The target is a 2Fe-2S ferredoxin-type domain-containing protein from Spirochaetota.

Target sequence: MIIDITVNNVLKQVQARSGDRLVDILRDELGLSSLQPDCRCGKCGRCFVFMDSRLVHSCLVPAFKAKGSTIGTYESIAESADAREILFAFEKAQCVPCAFCKTSKVMAVADLLARNPLPGKEEILDQLDMVSCSCSDPATLVDAVGIAAEMRNKRKFNRADK

Starting binder sequence: QYFKLFANYFFGEDGYEDFLRFMENNSDDVEKFRKYMEENLDPEYIEDFGDEDYADVLKLVKSFL

The two are predicted to dock like this:
Amino acid sequence: MIIDITVNNVLKQVQARSGDRLVDILRDELGLSSLQPDCRCGKCGRCFVFMDSRLVHSCLVPAFKAKGSTIGTYESIAESADAREILFAFEKAQCVPCAFCKTSKVMAVADLLARNPLPGKEEILDQLDMVSCSCSDPATLVDAVGIAAEMRNKRKFNRADK
Amino acid sequence: QYFKLFANYFFGEDGYEDFLRFMENNSDDVEKFRKYMEENLDPEYIEDFGDEDYADVLKLVKSFL
């Protein structure tokens, strides 16, 4: 089958089997190398994408369900103000992600703050449990997300003034 | 279980338990699987499906069970 998907604001047509996995299409056919599926069962977070503005495990999405969707990968998200603020917050809280988990953590935090601009500690920890990595202390991650949330809220308020 | 996450991408969060029960009883029946998909999915996703498409998707579903 041929599916139309908009990937990082560019419309793509990809030939796929209906039972192919979205992660394999994005990585192997479209060259999106930020996708590094490890577990292939939704445990590690290394296949995160936004599909129609929702964080999904692309390794669990069949190709036919991606038809007509809008996909955002880390290659595009990394250029956003949200991602820059999240990375700055990690640096300020001294919990910079390792290369293995960086994309997964940035994607998970960006999703959380888009859905809840003032997340509580438990909600932060629950969201970050979606990422399989032990390179940072949980309490320090909560602090970093708090910093990122404050920065995002200030930016959103300043935008409204303009 | 990752089957629950997988099922949520097919049918939404409300469809997981019903889909799991269906699969427990009908895992090798492509014709029943076709009917289940036709009854529970937006037609736009499957309007161009042939028999091979249903079999391919069933094979994928079984790999997560």
């Amino acid at each position: 089958m041929i599916i139309d998907i908009t990937v990082n604001n560019v419309l793509k047509q990809v030939q796929a089997r209906s039972g192919d996995r979205l992660v394999d299409i994005l990585r192997d056919e479209l060259g999106l190398s930020s996708l590094q599926p490890d577990c292939r069962c939704g445990k590690c977070g290394r296949c995160f994408v936004f599909m129609d503005s929702r964080l999904v495990h692309s390794c669990l999405v069949p190709a036919f369900k991606a038809k007509g969707s809008t996909i955002g990968t880390y290659e595009s998200i990394a250029e956003s103000a949200d991602a820059r603020e999240i990375l700055f917050a990690f640096e300020k809280a001294q919990c910079v992600p390792c290369a293995f988990c960086k994309t997964s953590k940035v994607m998970a935090v960006a999703d959380l703050l888009a859905r809840n601009p003032l997340p509580g500690k438990e909600e932060i920890l629950d969201q970050l449990d979606m990422v399989s990595c032990s390179c940072s202390d949980p309490a320090t991650l909560v602090d970093a997300v708090g910093i990122a949330a404050e920065m995002r809220n200030k930016r959103k308020f300043n935008r409204a003034d303009k | 279980q990752y089957f629950k996450l997988f099922a949520n991408y097919f049918f939404g969060e409300d469809g997981y338990e019903d889909f799991l029960r269906f699969m427990e009883n009908n895992s090798d029946d492509v014709e029943k699987f076709r009917k289940y998909m036709e009854e529970n999915l937006d037609p736009e996703y499957i309007e161009d499906f042939g028999d091979e498409d249903y079999a391919d998707v069933l094979k994928l579903v079984k790999s997560f069970l």

Every structure and outcome here comes from a prediction of the interface, and none was measured in a lab.

## Round 1: F6L

What happens when the binder's F6, which rests against target L60, becomes leucine? The swap is predicted to be neutral, so the starting design remains the incumbent, the best so far. Leucine still reaches target L60, suggesting that this contact needs no aromatic ring.

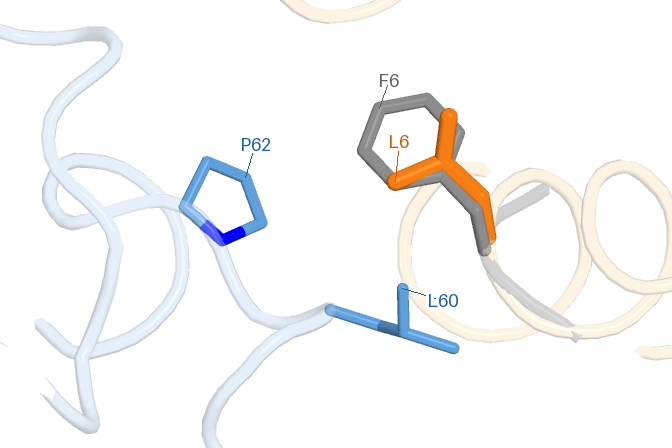
F6L beside target L60 and P62, with the old side chain gray, the new one orange and target residues blue. In every panel, a dashed line is a polar contact in that particular model; the text goes by what most predictions agree on, which may be fewer bonds.

## Round 2: Y9M and V57H

Binder Y9 lies against target V56, H57, L60 and V61 and hydrogen-bonds to the H57 backbone, while binder V57 touches target S18 and F64. How do methionine and histidine fare in their places? The pair ranks far worse. No reliable binding arrangement emerges; losing tyrosine's ring and hydroxyl or crowding position 57 could each be responsible.

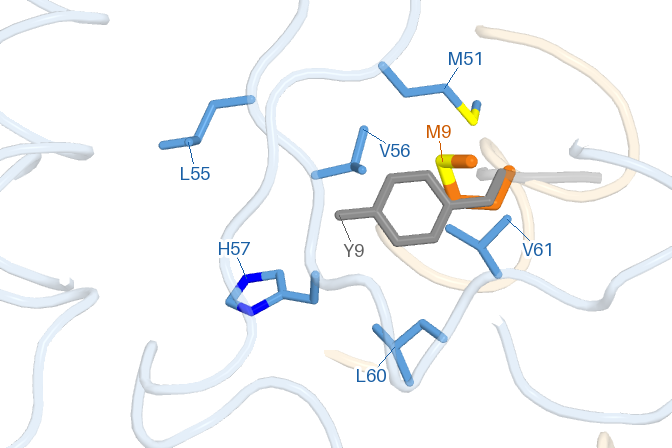
Y9M with target V56, H57, L60 and V61.

## Round 3: Y45Q

Can glutamine replace the binder's Y45, a loop residue lying on target F64 and K65? The ranking hardly moves, and the incumbent stays. Q45 hydrogen-bonds to target K65 and, through its backbone, to K67, perhaps offsetting the lost contact with F64.

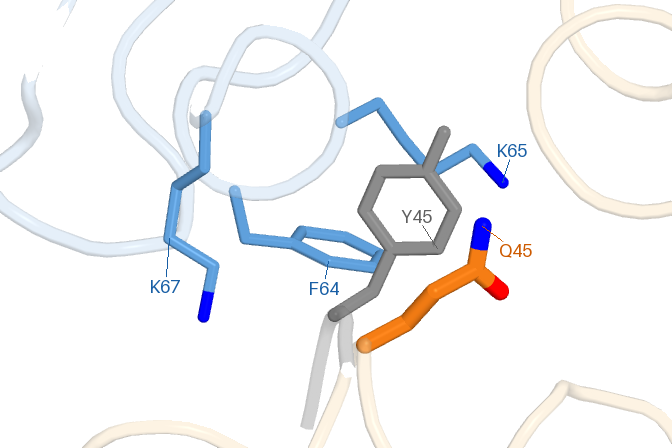
Y45Q with target F64, K65 and K67.

## Round 4: Q1E and L5R

Binder Q1 has no lasting contact, and L5 touches target L60. What do glutamate and arginine do here? The modelled interaction gets weaker. E1 stays unengaged, while R5 meets target H57 and L60 and hydrogen-bonds to the G42 backbone. Placing a charge against a hydrophobic patch may cost more than that bond returns, though neither swap is tested alone.

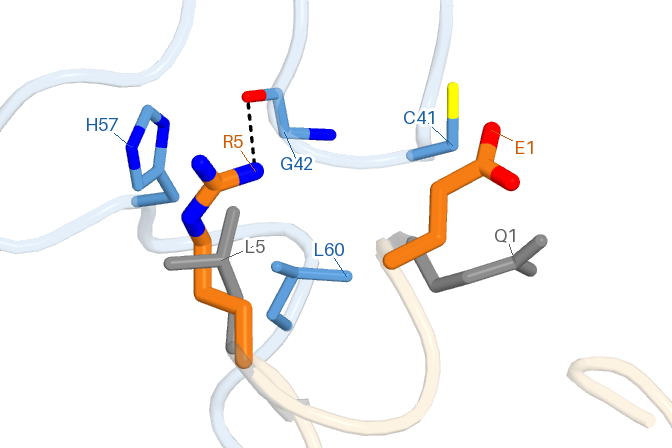
L5R and Q1E, with target C41, G42, H57 and L60.

## Round 5: L60I

The binder's L60, in helix 4, sits against target G19 and P62. What does its isomer isoleucine do? This variant ranks worse. I60 keeps target G19 but trades P62 for R21, so branching closer to the backbone probably fits less well.

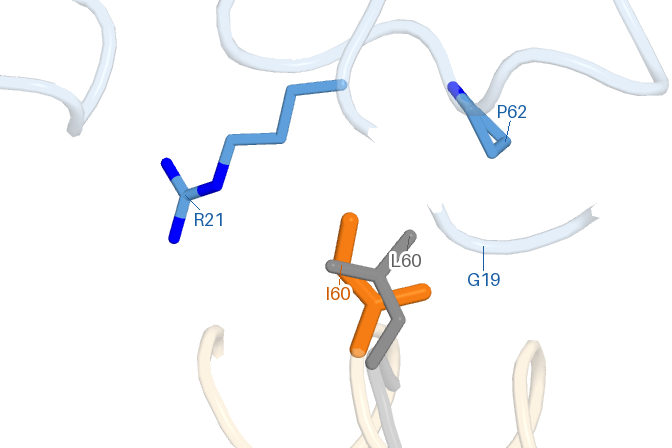
L60I with target G19, R21 and P62.

## Round 6: M37F and F49V

Binder M37 and F49 both touch target F64, and F49 also meets S18. What if the first grows to phenylalanine and the second shrinks to valine? The predicted effect is strongly negative. The complex has no dependable placement, leaving crowding at 37 and a gap at 49 as possible causes.

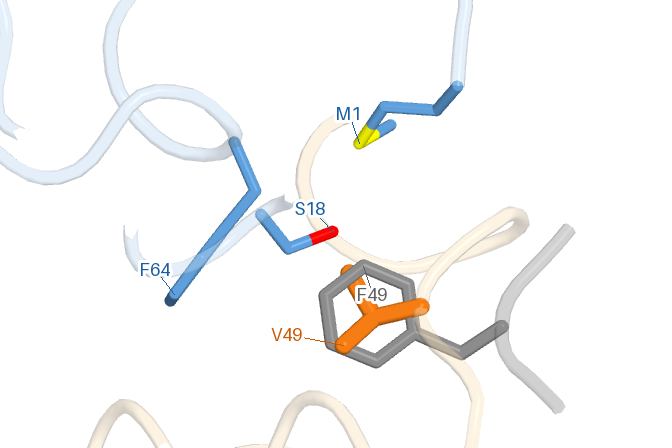
F49V with target M1, S18 and F64.

## Round 7: V57A

What comes of trimming the binder's V57, which contacts target S18 and F64, to alanine? The modelled interaction gets stronger, making this the new incumbent. A57 gives up that packing and forms a backbone hydrogen bond to target S18, while binder E47 gains a salt bridge to target K67. The smaller side chain may let helix 4 settle closer to the target loop.

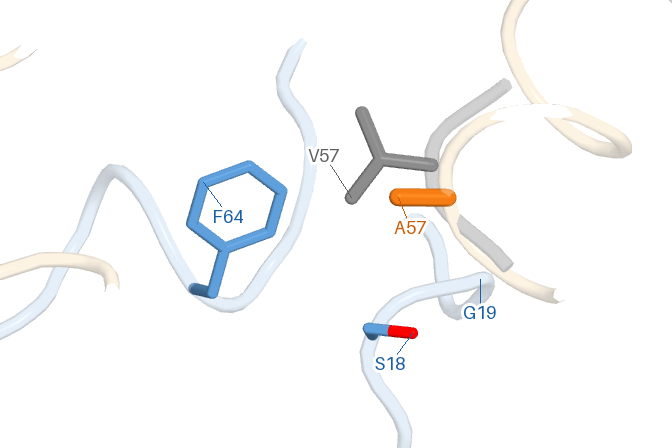
V57A with target S18, G19 and F64.

## Round 8: F10Y and F49Y

Binder F10 covers target P62 and F64, with a backbone hydrogen bond to K65; binder F49 now touches target M1, S18 and F64. What does adding a hydroxyl to each ring do? The pair is predicted to be strongly deleterious. No trustworthy complex appears, possibly because one or both hydroxyls end up in hydrophobic surroundings.

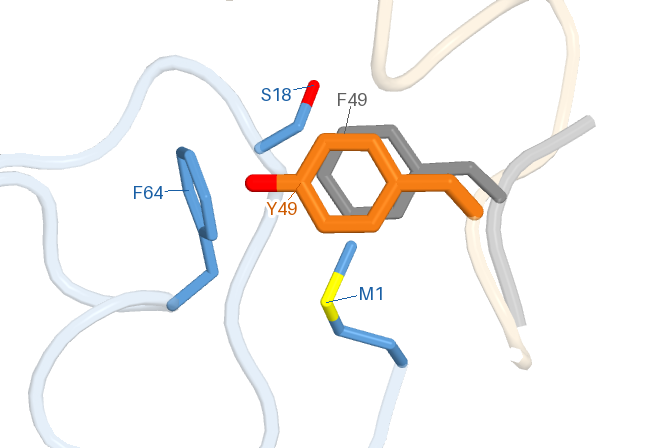
F49Y laid onto the incumbent's pose, with target M1, S18 and F64.

## Round 9: A57V and F64Y

Binder A57 bonds through its backbone to target S18, and binder F64 leans on target R21 and L60. How do valine and tyrosine compare? Together they rank worse. Y64 adds hydrogen bonds to target R21 and the C59 backbone, while V57 resumes its old packing and binder E47 loses its salt bridge. Undoing round 7 could explain the decline, so tyrosine's own effect is unknown.

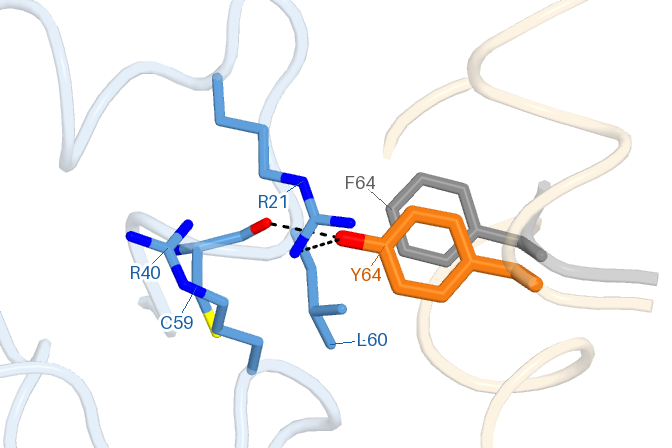
F64Y with target R21, R40, C59 and L60.

## Round 10: F10Y and F49M

With binder F10 on target P62, F64 and K65, and binder F49 on target M1, S18 and F64, what follows from tyrosine at 10 and methionine at 49? The ranking falls steeply. Again the binder finds no convincing position. Both this round and round 8 combine F10Y with removal of F49, so the causes remain entangled.

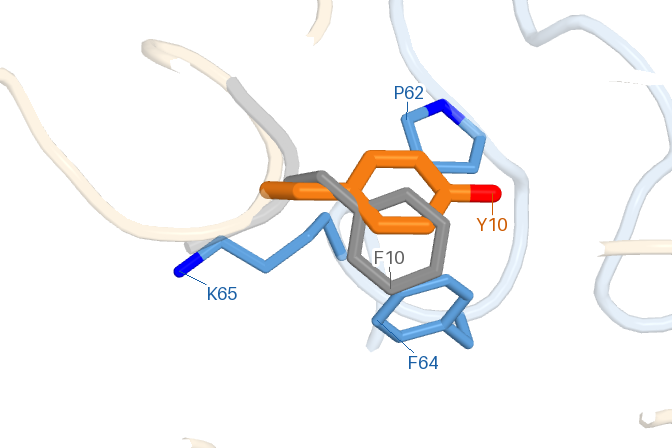
F10Y with target P62, F64 and K65.

## Round 11: F10L and N26Y

Binder F10 contacts target P62, F64 and K65, whereas N26, in helix 2, has no regular partner. What do leucine at 10 and tyrosine at 26 bring? The pair is predicted to be beneficial and becomes the incumbent. L10 releases target P62 but keeps F64 and the bond to K65, and binder Y9 gains its own backbone bond to K65. Y26 makes no lasting contact. A closer fit around leucine is plausible, but an indirect effect of Y26 cannot be excluded.

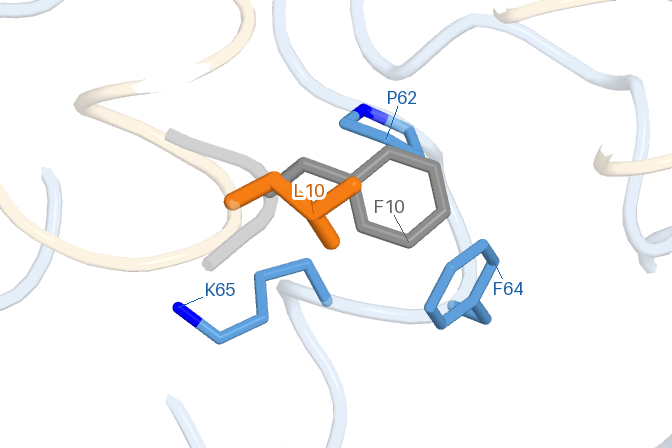
F10L with target P62, F64 and K65.

## Round 12: L10W

The binder's L10 touches target F64 and bonds through its backbone to K65. How does tryptophan fare? The predicted effect is negative. W10 keeps both contacts and adds target P62, but binder F6 and L60 lose touch with that proline. The large ring seems to displace its neighbors.

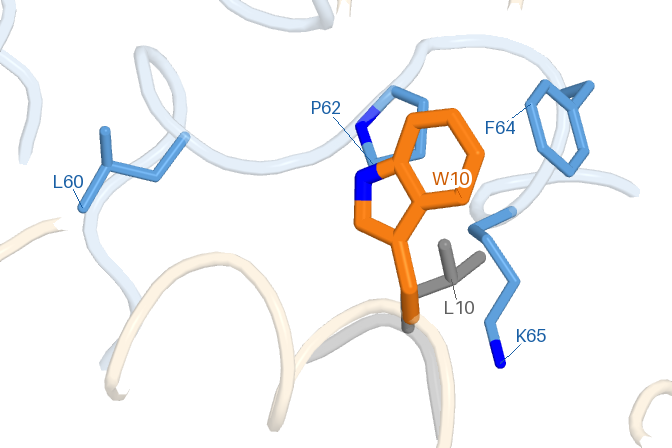
L10W with target L60, P62, F64 and K65.

## Round 13: Y9F and D53N

Binder Y9 spans target V56, H57, L60 and V61, with hydrogen bonds to H57 and K65; binder D53 bonds through its backbone to target S18. What happens when Y9 loses its hydroxyl and D53 its charge? The modelled interaction gets much weaker. N53 retains its bond, but F9 leaves target V56, H57 and L60 and lies against M51, V61 and K65. The hydroxyl probably anchors the ring, although D53N may contribute.

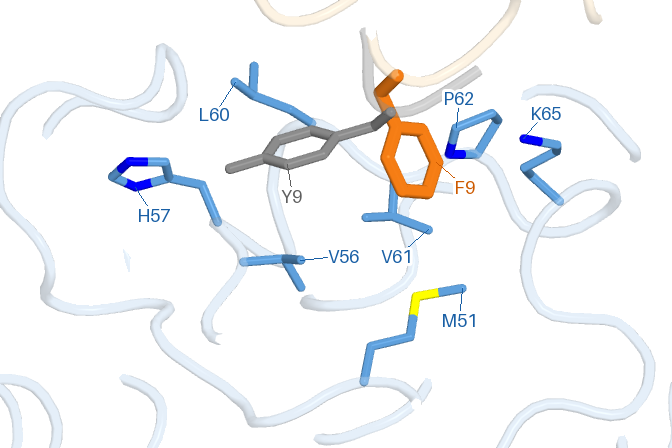
Y9F with target M51, V56, H57, L60, V61, P62 and K65.

## Round 14: L60V

What if the binder's L60, on target G19 and P62, is shortened to valine? The design ranks far worse. V60 reaches only target G19, and binder Y9 loses target V61. Valine is likely too short to fill this space.

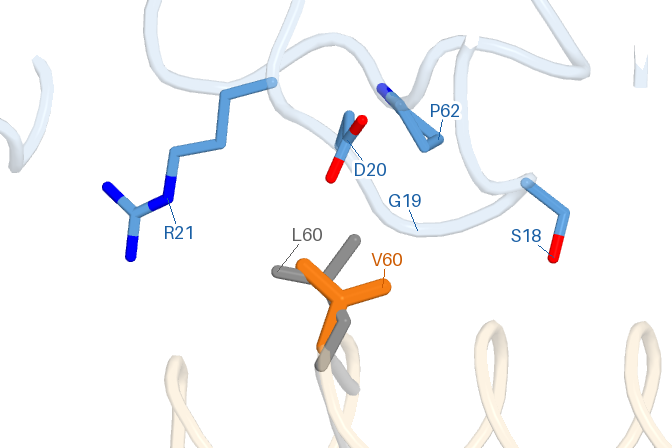
L60V with target S18, G19, D20, R21 and P62.

## Round 15: F49S

Binder F49 rests on target M1, S18 and F64. What does serine do there? This single swap is predicted to be strongly deleterious. No credible docked arrangement remains, suggesting that the ring supports the interface or the binder's own loop. Its loss could also account for rounds 6, 8 and 10.

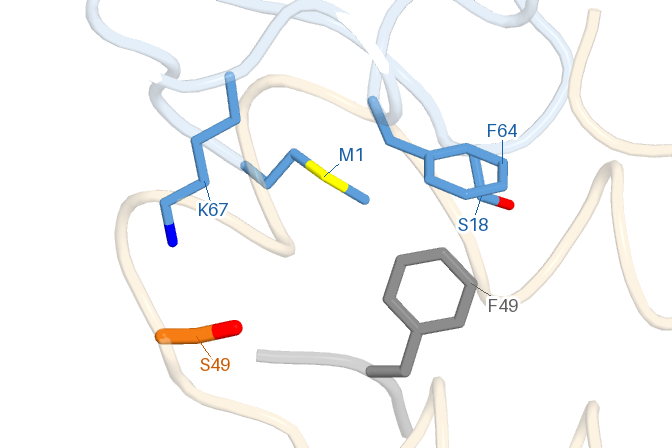
F49S laid onto the incumbent's pose, with target M1, S18, F64 and K67.

## Round 16: D56A

Does it matter if the binder's D56, which only grazes target S18 and G19, becomes alanine? The predicted effect is negligible, and the incumbent stands. A56 is just as peripheral, so the carboxylate apparently adds little.

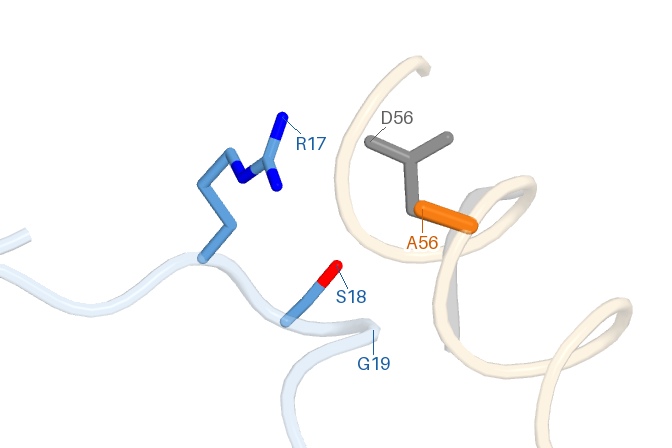
D56A with target R17, S18 and G19.

## Round 17: L60N

How does asparagine, similar in size but polar, compare with the binder's L60 against target G19 and P62? The modelled interaction weakens sharply. N60 touches target G19 and hydrogen-bonds to its backbone but misses P62. With isoleucine and valine also ranking lower, the site seems to favor both leucine's shape and its hydrophobicity.

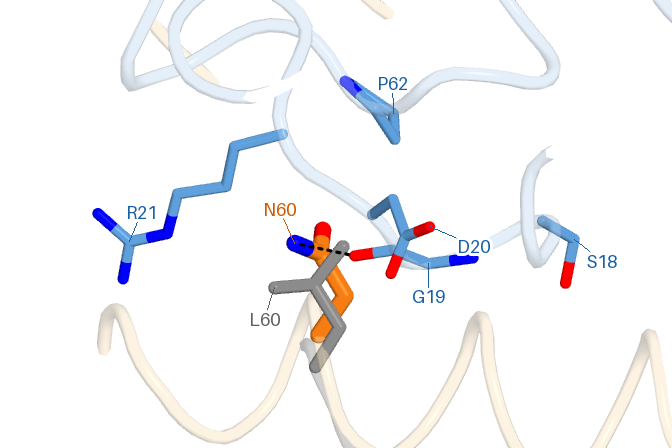
L60N with target S18, G19, D20, R21 and P62.

## Round 18: Q1S and Y2R

Binder Q1 has no steady partner, and Y2 lies against target C41 and L60. What do serine and arginine change? The pair ranks better and takes over as incumbent. S1 remains free, R2 touches the same residues as tyrosine, and binder Y9 loses a hydrogen bond to the target's H57 side chain. These contacts do not explain the gain.

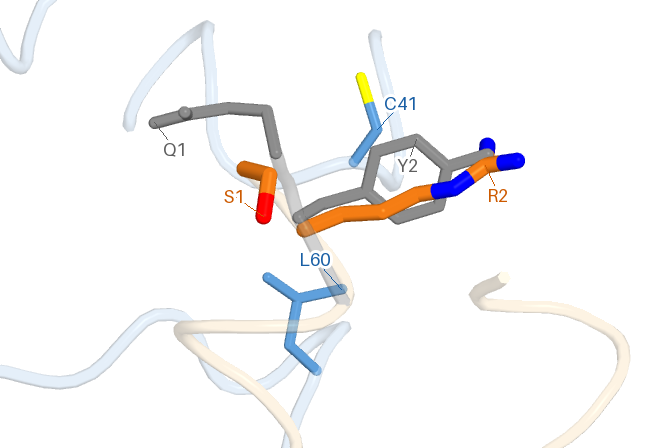
Y2R and Q1S, with target C41 and L60.

## Round 19: R2D

What does reversing the charge of the binder's R2, beside target C41 and L60, do? The swap is predicted to be neutral, so R2 stays. D2 keeps the same neighbors, making positive charge an unlikely explanation for the previous gain.

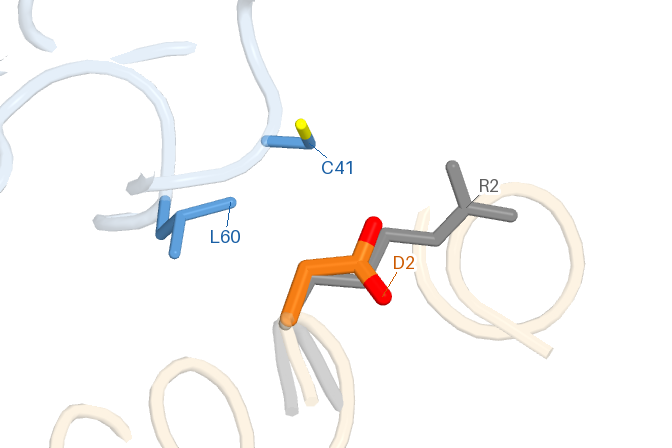
R2D with target C41 and L60.

## What the predictions favor

The best design carries Q1S, Y2R, F10L, N26Y and V57A. It ranks far better than the start, with a confidently predicted interface.

Final binder sequence: SRFKLFANYLFGEDGYEDFLRFMENYSDDVEKFRKYMEENLDPEYIEDFGDEDYADALKLVKSFL

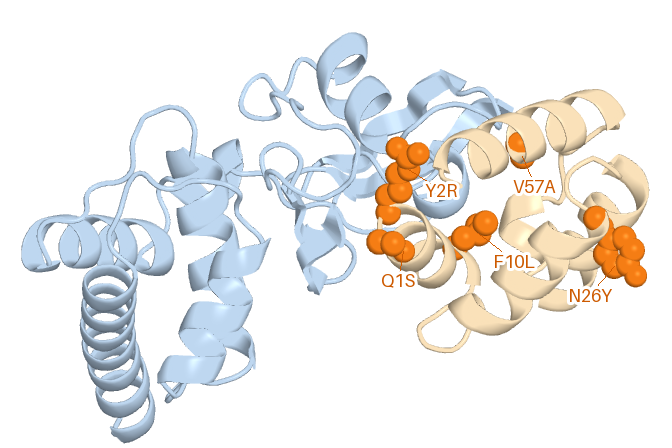
The final complex, with the target pale blue, the binder pale orange and side chains that differ from the start as orange spheres.

The predictions favor hydrophobic coverage of target L60, V61, P62 and F64, supported by backbone hydrogen bonds to S18, H57 and K65. On the binder, that means phenylalanine at 49 against target F64, leucine at 60 against target G19 and P62, and probably tyrosine at 9, bonded to the target's H57 backbone. Binder position 57 does better with small alanine than with valine, and position 10 with leucine than with tryptophan.

Binder positions 2, 6, 45 and 56 tolerate the single swaps tried. The changes to avoid are replacing the ring at 49, reshaping or adding polarity at 60, adding bulk at 10 or 57 and, less certainly, removing the hydroxyl at 9 or placing a charge at 5. Several lower-ranked variants gain hydrogen bonds, so a new polar contact is no guarantee of stronger predicted binding.